An arginine on one of the target's helices marks the site where the starting nanobody is modelled, with a strand and several loops nearby. The target is the nucleotide-binding protein BBR47_25280 from Brevibacillus brevis, or possibly one domain of it. The structures here are computed, as is every verdict on whether binding rises, falls or holds; nothing is measured.

Target sequence: MSKESSFDIVSKVELAEVNNAIQTALKEIENRFDFKGSKSSISLEKEELVLVSDDDFKLSQVKDILLGKLVKRDVPIKNLDYGKIEPAAGGTVRQRAKLVQGIDKDNAKKINSIIKDTGLKVKTQIQDDQIRVTGKSKDELQQIINAIRKADLPLEVQFINYR

Starting nanobody: QVQLQESGGGLVQPGGSLRLSCTASESILILSSMGWYRQISGKERELVARIRISSDIADYSDSVKGRFTITRDNTKNTVYLQMNSLKRGDTAVYYCNAREYTESGTEDIWGQGTQVTVSS

Predicted starting complex, target first:
Amino acid sequence: MSKESSFDIVSKVELAEVNNAIQTALKEIENRFDFKGSKSSISLEKEELVLVSDDDFKLSQVKDILLGKLVKRDVPIKNLDYGKIEPAAGGTVRQRAKLVQGIDKDNAKKINSIIKDTGLKVKTQIQDDQIRVTGKSKDELQQIINAIRKADLPLEVQFINYR
Amino acid sequence: QVQLQESGGGLVQPGGSLRLSCTASESILILSSMGWYRQISGKERELVARIRISSDIADYSDSVKGRFTITRDNTKNTVYLQMNSLKRGDTAVYYCNAREYTESGTEDIWGQGTQVTVSS
Repeated sequence: MSKESSFDIVSKVELAEVNNAIQTALKEIENRFDFKGSKSSISLEKEELVLVSDDDFKLSQVKDILLGKLVKRDVPIKNLDYGKIEPAAGGTVRQRAKLVQGIDKDNAKKINSIIKDTGLKVKTQIQDDQIRVTGKSKDELQQIINAIRKADLPLEVQFINYR
Repeated sequence: QVQLQESGGGLVQPGGSLRLSCTASESILILSSMGWYRQISGKERELVARIRISSDIADYSDSVKGRFTITRDNTKNTVYLQMNSLKRGDTAVYYCNAREYTESGTEDIWGQGTQVTVSS
């Protein structure tokens, strides 16, 4: 019986928090004079953000407002995978962003490589869309967490079940 | 669950300074953010300052910008609030807050609060 320590690496986007950020962003847009008469909107279709506005410039303003609200709610904005801006109905423009959920195979390989590069002897187990890391001490696990946080991953990860 | 312990509150004259500390029972590197809220008597609890652990980006309420500074020391699992140029309106109970990711979502963790009184 060992006194092993462990944690899980996950990457989750809470849809309820995204919806709350959207509502707050839309309220700001509604109240700003520079958006009066604008055809600006933000919606969430399943796990995809849909941004619509009058033109590319106004769309960028909508996006900045939304991103601010997402950050305030600790929504990982790195997990937004933006598509191209496209023409839309009524002379507007639209941009979609997918909400990346979980850790795919490519990102799991990158995370495992970061862990391996620490030189610390820990066990990693890929479990569906998350990674369990097990080691002999919390000091080792803290060093691994620090290495992961310093890495430039294309998504944001969270650490849960730390024991 | 991570537990939070505040210290550093007290009585200070207007224009004075205080430094609040909040120590977490586990590594703060597992948290999404840490920060300080305050409750002025008769008002709702409001954000004072918050630092995001992943990015080191800090947010401040407008009322404290330029006067308060939030910092962290990862090796001590501690977050500090340096409070300068204190005003009578800063009198409040100051609560440490942390946000932790769990399997079911994000949870707020609160300290017990520490009183700051600005009075002459």

Numbering is sequential along each chain, with no antibody scheme. Every substitution is in the binder, and each variant is built on and compared with the working design, the best so far.

Q: In CDR3, T102 only grazes the target's I160. Is the T102->S variant predicted to gain or lose affinity?

A: Neither; predicted affinity is about the same, and T102 stays. Serine also grazes I160, while the binder's R52 trades its contacts with the target's V71 for a salt bridge to E156. Threonine's methyl group apparently contributes little.

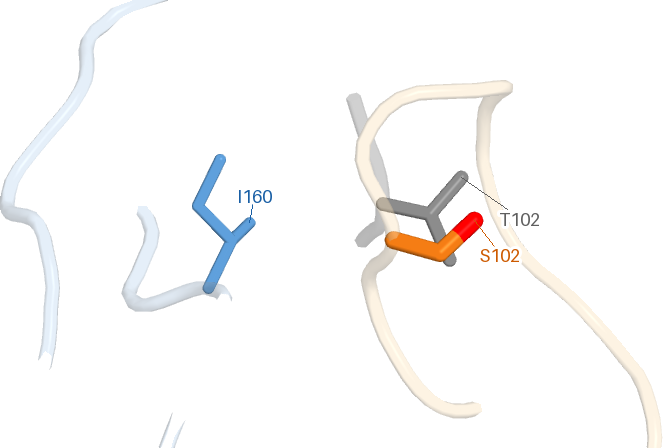
T102->S near the target's I160, with the old side chain gray, the new one orange and target residues blue. Dashes in these pictures mark polar contacts in a single prediction; a bond that most other predictions lack is treated as absent in the text.

Q: I30 in CDR1 rests against the target's Y162. What's the likely effect of I30->T?

A: Likely a loss in binding, so I30 stays. Threonine touches the target's F159 as well as Y162, but the binder's E26 and L29 lose their contacts with the target's K138 and N146. A smaller, more polar residue may seat the loop less well against these aromatic rings.

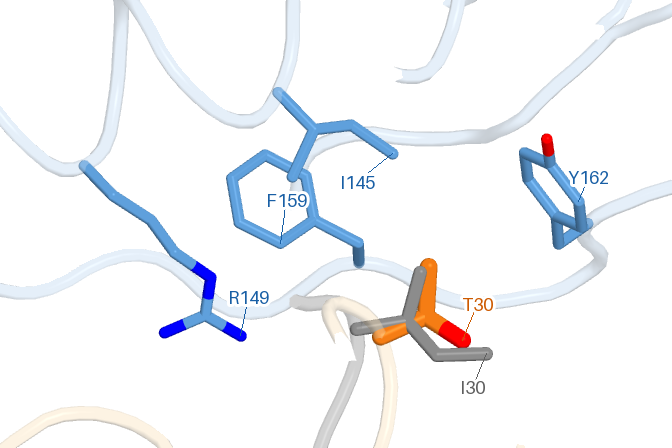
I30->T with the target's I145, R149, F159 and Y162.

Q: In CDR3, R99 forms a salt bridge with the target's D74, and Y101 lies against its Q158. Would R99->K/Y101->I be expected to improve or spoil binding?

A: It tends to spoil predicted binding, and neither substitution is kept. Isoleucine touches the target's Q158 and I160, but lysine finds no lasting partner. The missing salt bridge is a plausible cause, though the two effects cannot be separated.

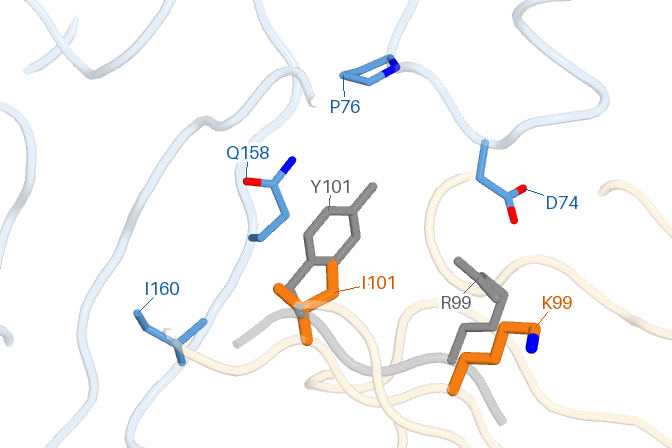
R99->K/Y101->I with the target's D74, P76, Q158 and I160.

Q: S33 in CDR1 sits at the edge of contact with the target's D74. Is predicted binding gained or reduced with S33->D?

A: Greatly reduced, so S33 stays. The new carboxylate lies close to that of D74, and repulsion probably explains why the binder shifts. Its R50 and E103 lose their hydrogen bonds to the target's K72 backbone and N161, respectively.

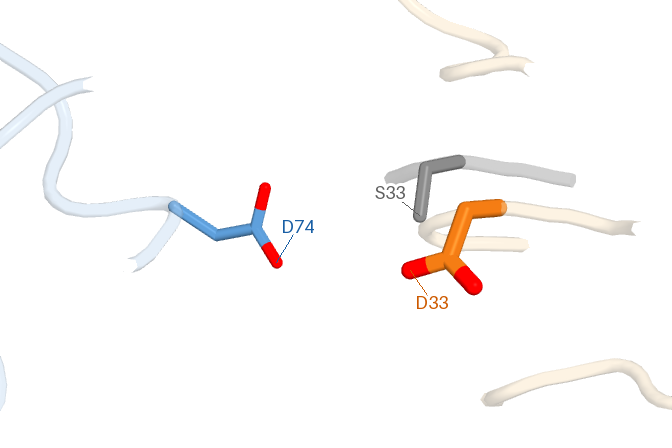
S33->D beside the target's D74.

Q: L29 in CDR1 leans on the target's N146 and makes a backbone hydrogen bond to its R149. Does the L29->A variant gain or lose affinity in the model?

A: It loses predicted affinity, and L29 stays. The backbone bond survives, but alanine does not reach N146, and the binder's R52 rearranges its contacts. Leucine probably fills a space against the helix that a methyl group leaves empty.

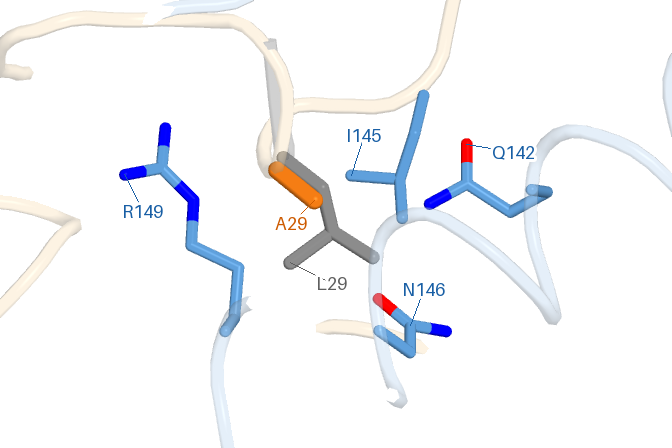
L29->A with the target's Q142, I145, N146 and R149.

Q: Y101 in CDR3 contacts the target's Q158. What's the likely effect of Y101->K?

A: Likely a gain in binding, and this variant becomes the working design. Lysine lies along the target's K12, Q158 and I160 and forms a salt bridge with E14. The binder's R52 also adds a bridge to the target's E156. Lysine seems to suit the spot because its hydrocarbon stem preserves packing while its charged tip reaches an acid.

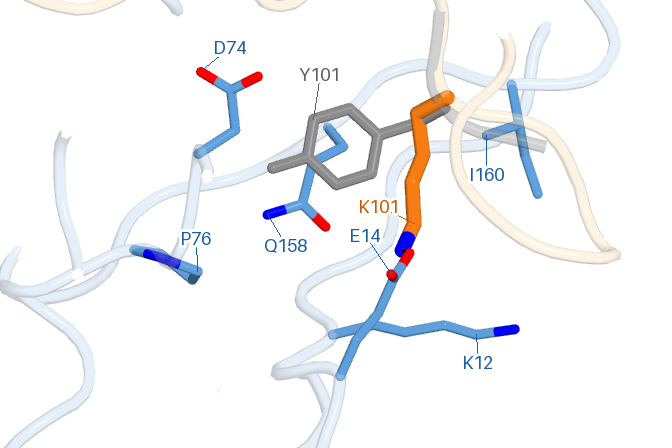
Y101->K with the target's K12, E14, Q158 and I160.

Q: S54 in CDR2 touches and hydrogen-bonds to the target's E156, while T102 in CDR3 brushes its I160. Is S54->R/T102->L predicted to improve or spoil binding?

A: It spoils predicted binding badly, and both substitutions are dropped. The binder can no longer be placed reliably, so there are no new contacts to interpret. Either larger side chain could be responsible.

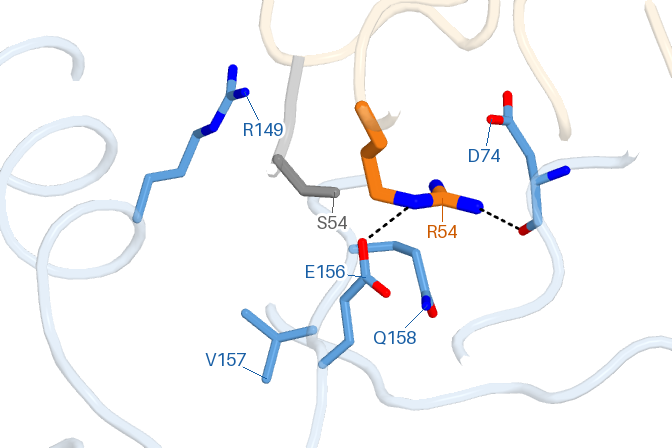
S54->R with the target's D74, R149, E156 and Q158.

Q: Is computed binding gained or reduced with S54->L alone, which replaces the serine bonded to the target's E156?

A: Sharply reduced, so S54 stays. Again the modelled binder has no dependable position. Leucine's branched, nonpolar side chain cannot make hydrogen bonds, which may be costly beside the target's charged E156 and R149.

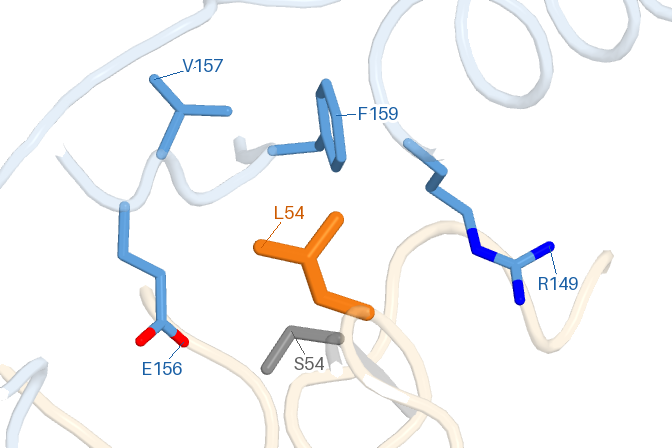
S54->L with the target's R149, E156, V157 and F159.

Q: E103 in CDR3 hydrogen-bonds to the target's N161 but sits near the like-charged D8. Does the E103->R variant gain or lose predicted affinity?

A: It loses a great deal of predicted affinity, and E103 stays. Reversing the charge yields no salt bridge with D8. Instead, arginine gives up the N161 bond and lands near the target's R132, probably meeting repulsion there.

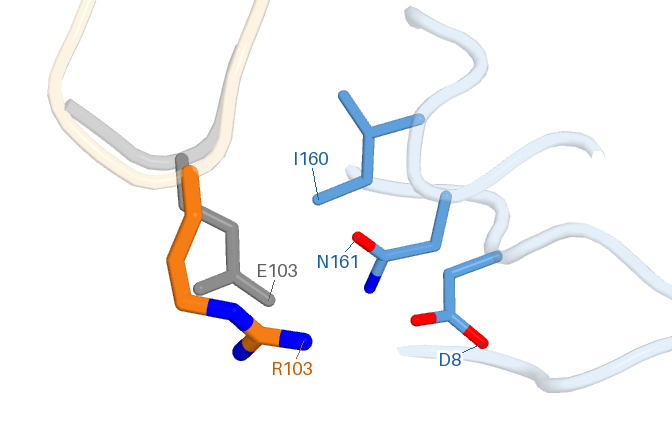
E103->R with the target's D8, I160 and N161.

Q: S27 in CDR1 touches the target's Q142, and S54 in CDR2 bonds to its E156. What's the likely effect of S27->Y/S54->Q?

A: Likely a gain in binding, and both substitutions join the working design. Tyrosine covers the target's Q142 and I145. Glutamine still touches E156 and hydrogen-bonds to both the side chain and backbone of the target's R149, which the binder's L29 now also lies against. Broader packing and a longer polar reach may both help, but neither can be credited separately.

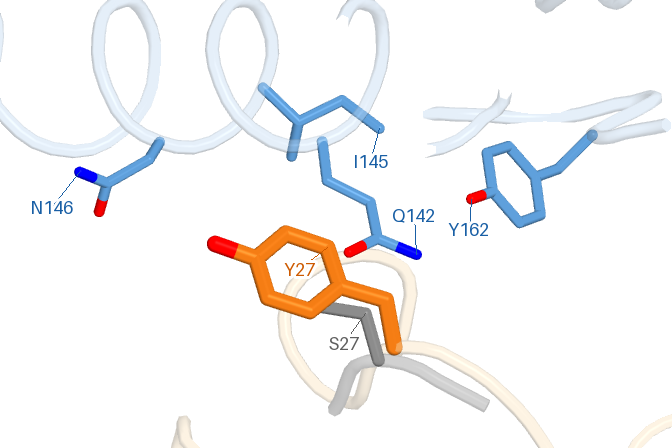
S27->Y with the target's Q142, I145, N146 and Y162.

Q: With E103 still bonded to the target's N161 and close to its D8, would E103->W be expected to improve or spoil binding?

A: It spoils predicted binding severely, so E103 stays. Tryptophan loses the N161 bond and only skims the target's K12, while the binder's Q54 loses its bond to the target's R149 backbone. Together with the arginine result, this suggests a position ill suited to bulky replacements.

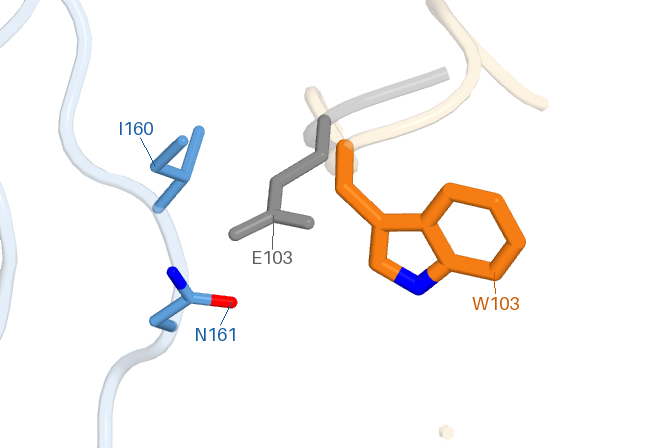
E103->W with the target's I160 and N161.

Q: R99 in CDR3 pairs with the target's D74. Is predicted binding gained or reduced with R99->Q?

A: Reduced, and R99 stays. Glutamine holds no stable contact with the target, and extra packing by the binder's R52 does not compensate. Since lysine also found no partner here, arginine's reach and broad charged tip may matter more than charge alone.

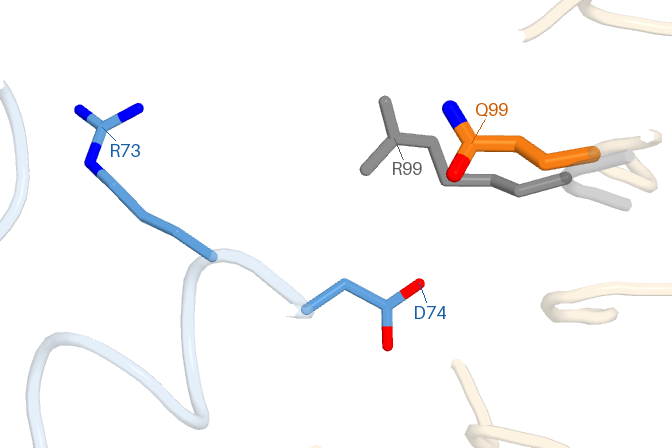
R99->Q with the target's R73 and D74.

Q: L29 in CDR1 now nestles against the target's N146 and R149, with its backbone bonded to R149. Is the L29->F variant predicted to gain or lose affinity?

A: It loses heavily in predicted affinity, so L29 stays. The model cannot settle on a placement for the binder. With alanine apparently too small and phenylalanine perhaps too large, the space seems to fit leucine closely.

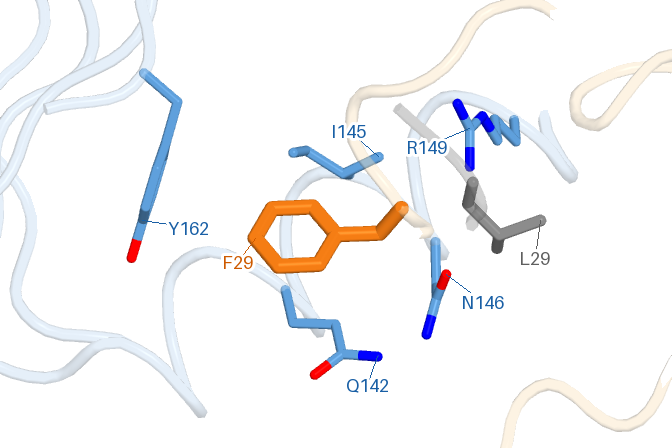
L29->F with the target's Q142, I145, N146 and R149.

Q: R52 in CDR2 touches the target's V71 and forms salt bridges with its D74 and E156. What's the likely effect of R52->V?

A: Likely a gain in binding, and V52 enters the working design. Valine sits against the target's K72 and D74. Nearby, the binder's S32 bonds to D74, while its I53 and I57 meet the target's R149 and V71, respectively. The old salt bridges go, as do the binder's R99 bridge to D74, R50 bond to K72 and Q54 contact with E156. The compact side chain may let its neighbors settle closer, outweighing these losses.

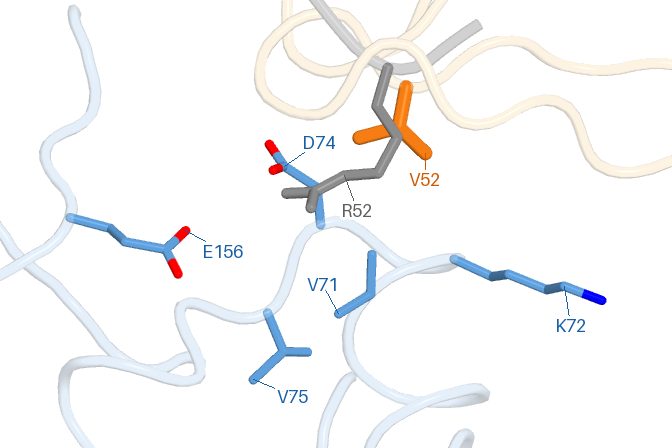
R52->V with the target's V71, K72, D74 and E156.

Q: T102 in CDR3 remains in only faint contact with the target's I160. Is T102->D predicted to improve or spoil binding?

A: It tends to spoil predicted binding, and T102 stays. Aspartate makes the same faint contact, while the binder's Q54 loses its bond to the target's R149 backbone. The local contacts do not explain the loss, although an unpaired charge beside a nonpolar residue could be unfavorable.

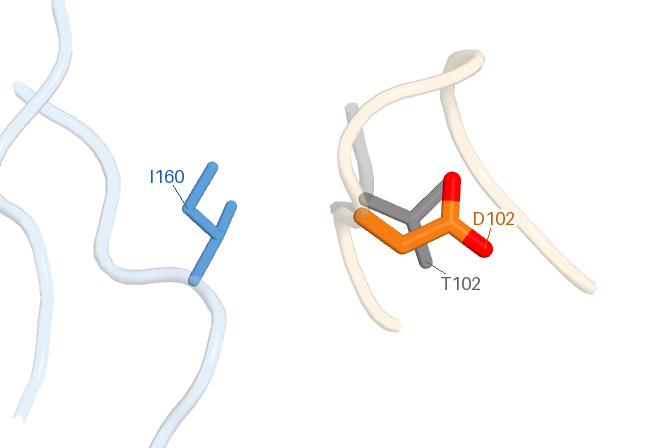
T102->D near the target's I160.

Q: E26 in CDR1 forms a salt bridge with the target's K138. Is computed binding gained or reduced with E26->I?

A: Neither; it is essentially unchanged in the model, so E26 stays. Isoleucine rests on the target's Y162, and the binder's I30 gains contact with the target's I145. New nonpolar packing seems to offset the lost salt bridge.

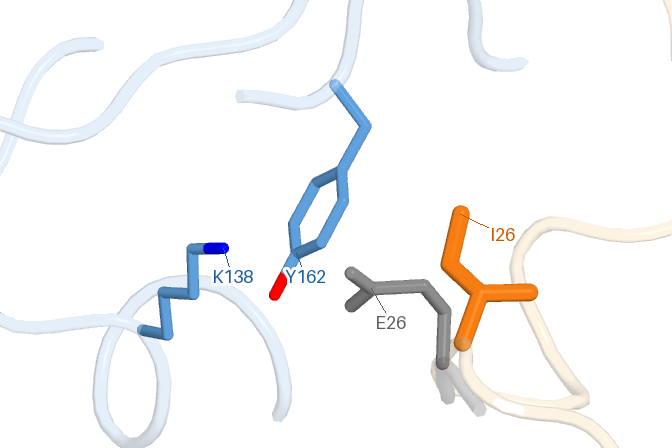
E26->I with the target's K138 and Y162.

Q: E103 in CDR3 retains its bond to the target's N161, near D8. Does the E103->D variant gain or lose predicted affinity?

A: Neither; predicted affinity holds about level, and E103 stays. Aspartate loses the N161 bond but is no longer close to D8, and makes a backbone hydrogen bond with the target's K12. The N161 bond is thus apparently dispensable, and modest size or negative charge may be what counts.

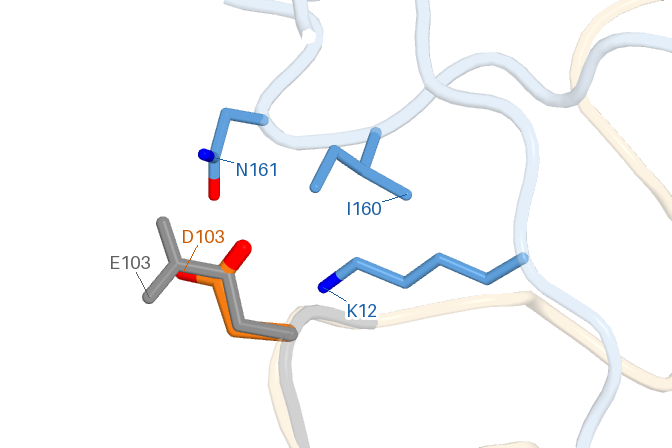
E103->D with the target's K12, I160 and N161.

The best design overall carries S27->Y/R52->V/S54->Q/Y101->K. Its predicted binding is far better than that of the starting nanobody, and its interface is modelled with confidence.

Final nanobody: QVQLQESGGGLVQPGGSLRLSCTASEYILILSSMGWYRQISGKERELVARIVIQSDIADYSDSVKGRFTITRDNTKNTVYLQMNSLKRGDTAVYYCNAREKTESGTEDIWGQGTQVTVSS

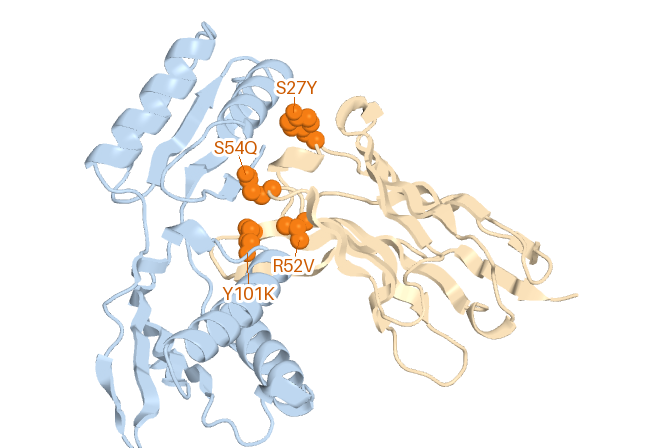
The whole final complex, with the target pale blue, the binder pale orange and side chains that differ from the start as orange spheres.

Along the target's helix from Q142 to R149 and the neighboring Y162, the predictions favor well-fitted packing from CDR1: leucine at binder position 29, isoleucine at 30 and tyrosine at 27. The target's R149 is a hub, bonding to the binder's backbone at 29 and 31 and to glutamine at 54. The support for Y27 and Q54 applies to them as a pair.

Around the target's V71, K72 and D74, the predictions favor compact valine at binder position 52, with S32 bonding to D74, I57 against V71 and D59 bridging to K72. In CDR3 they favor lysine at 101 to reach the target's E14, arginine at 99, which finally pairs with the target's E17, and either acidic residue at 103. Position 102 accepts threonine or serine, and 26 accepts glutamate or isoleucine.

The predictions disfavor aspartate at binder position 33, beside the target's D74, and at 102. They also argue against alanine or phenylalanine at 29, threonine at 30, leucine at 54, glutamine at 99, and arginine or tryptophan at 103.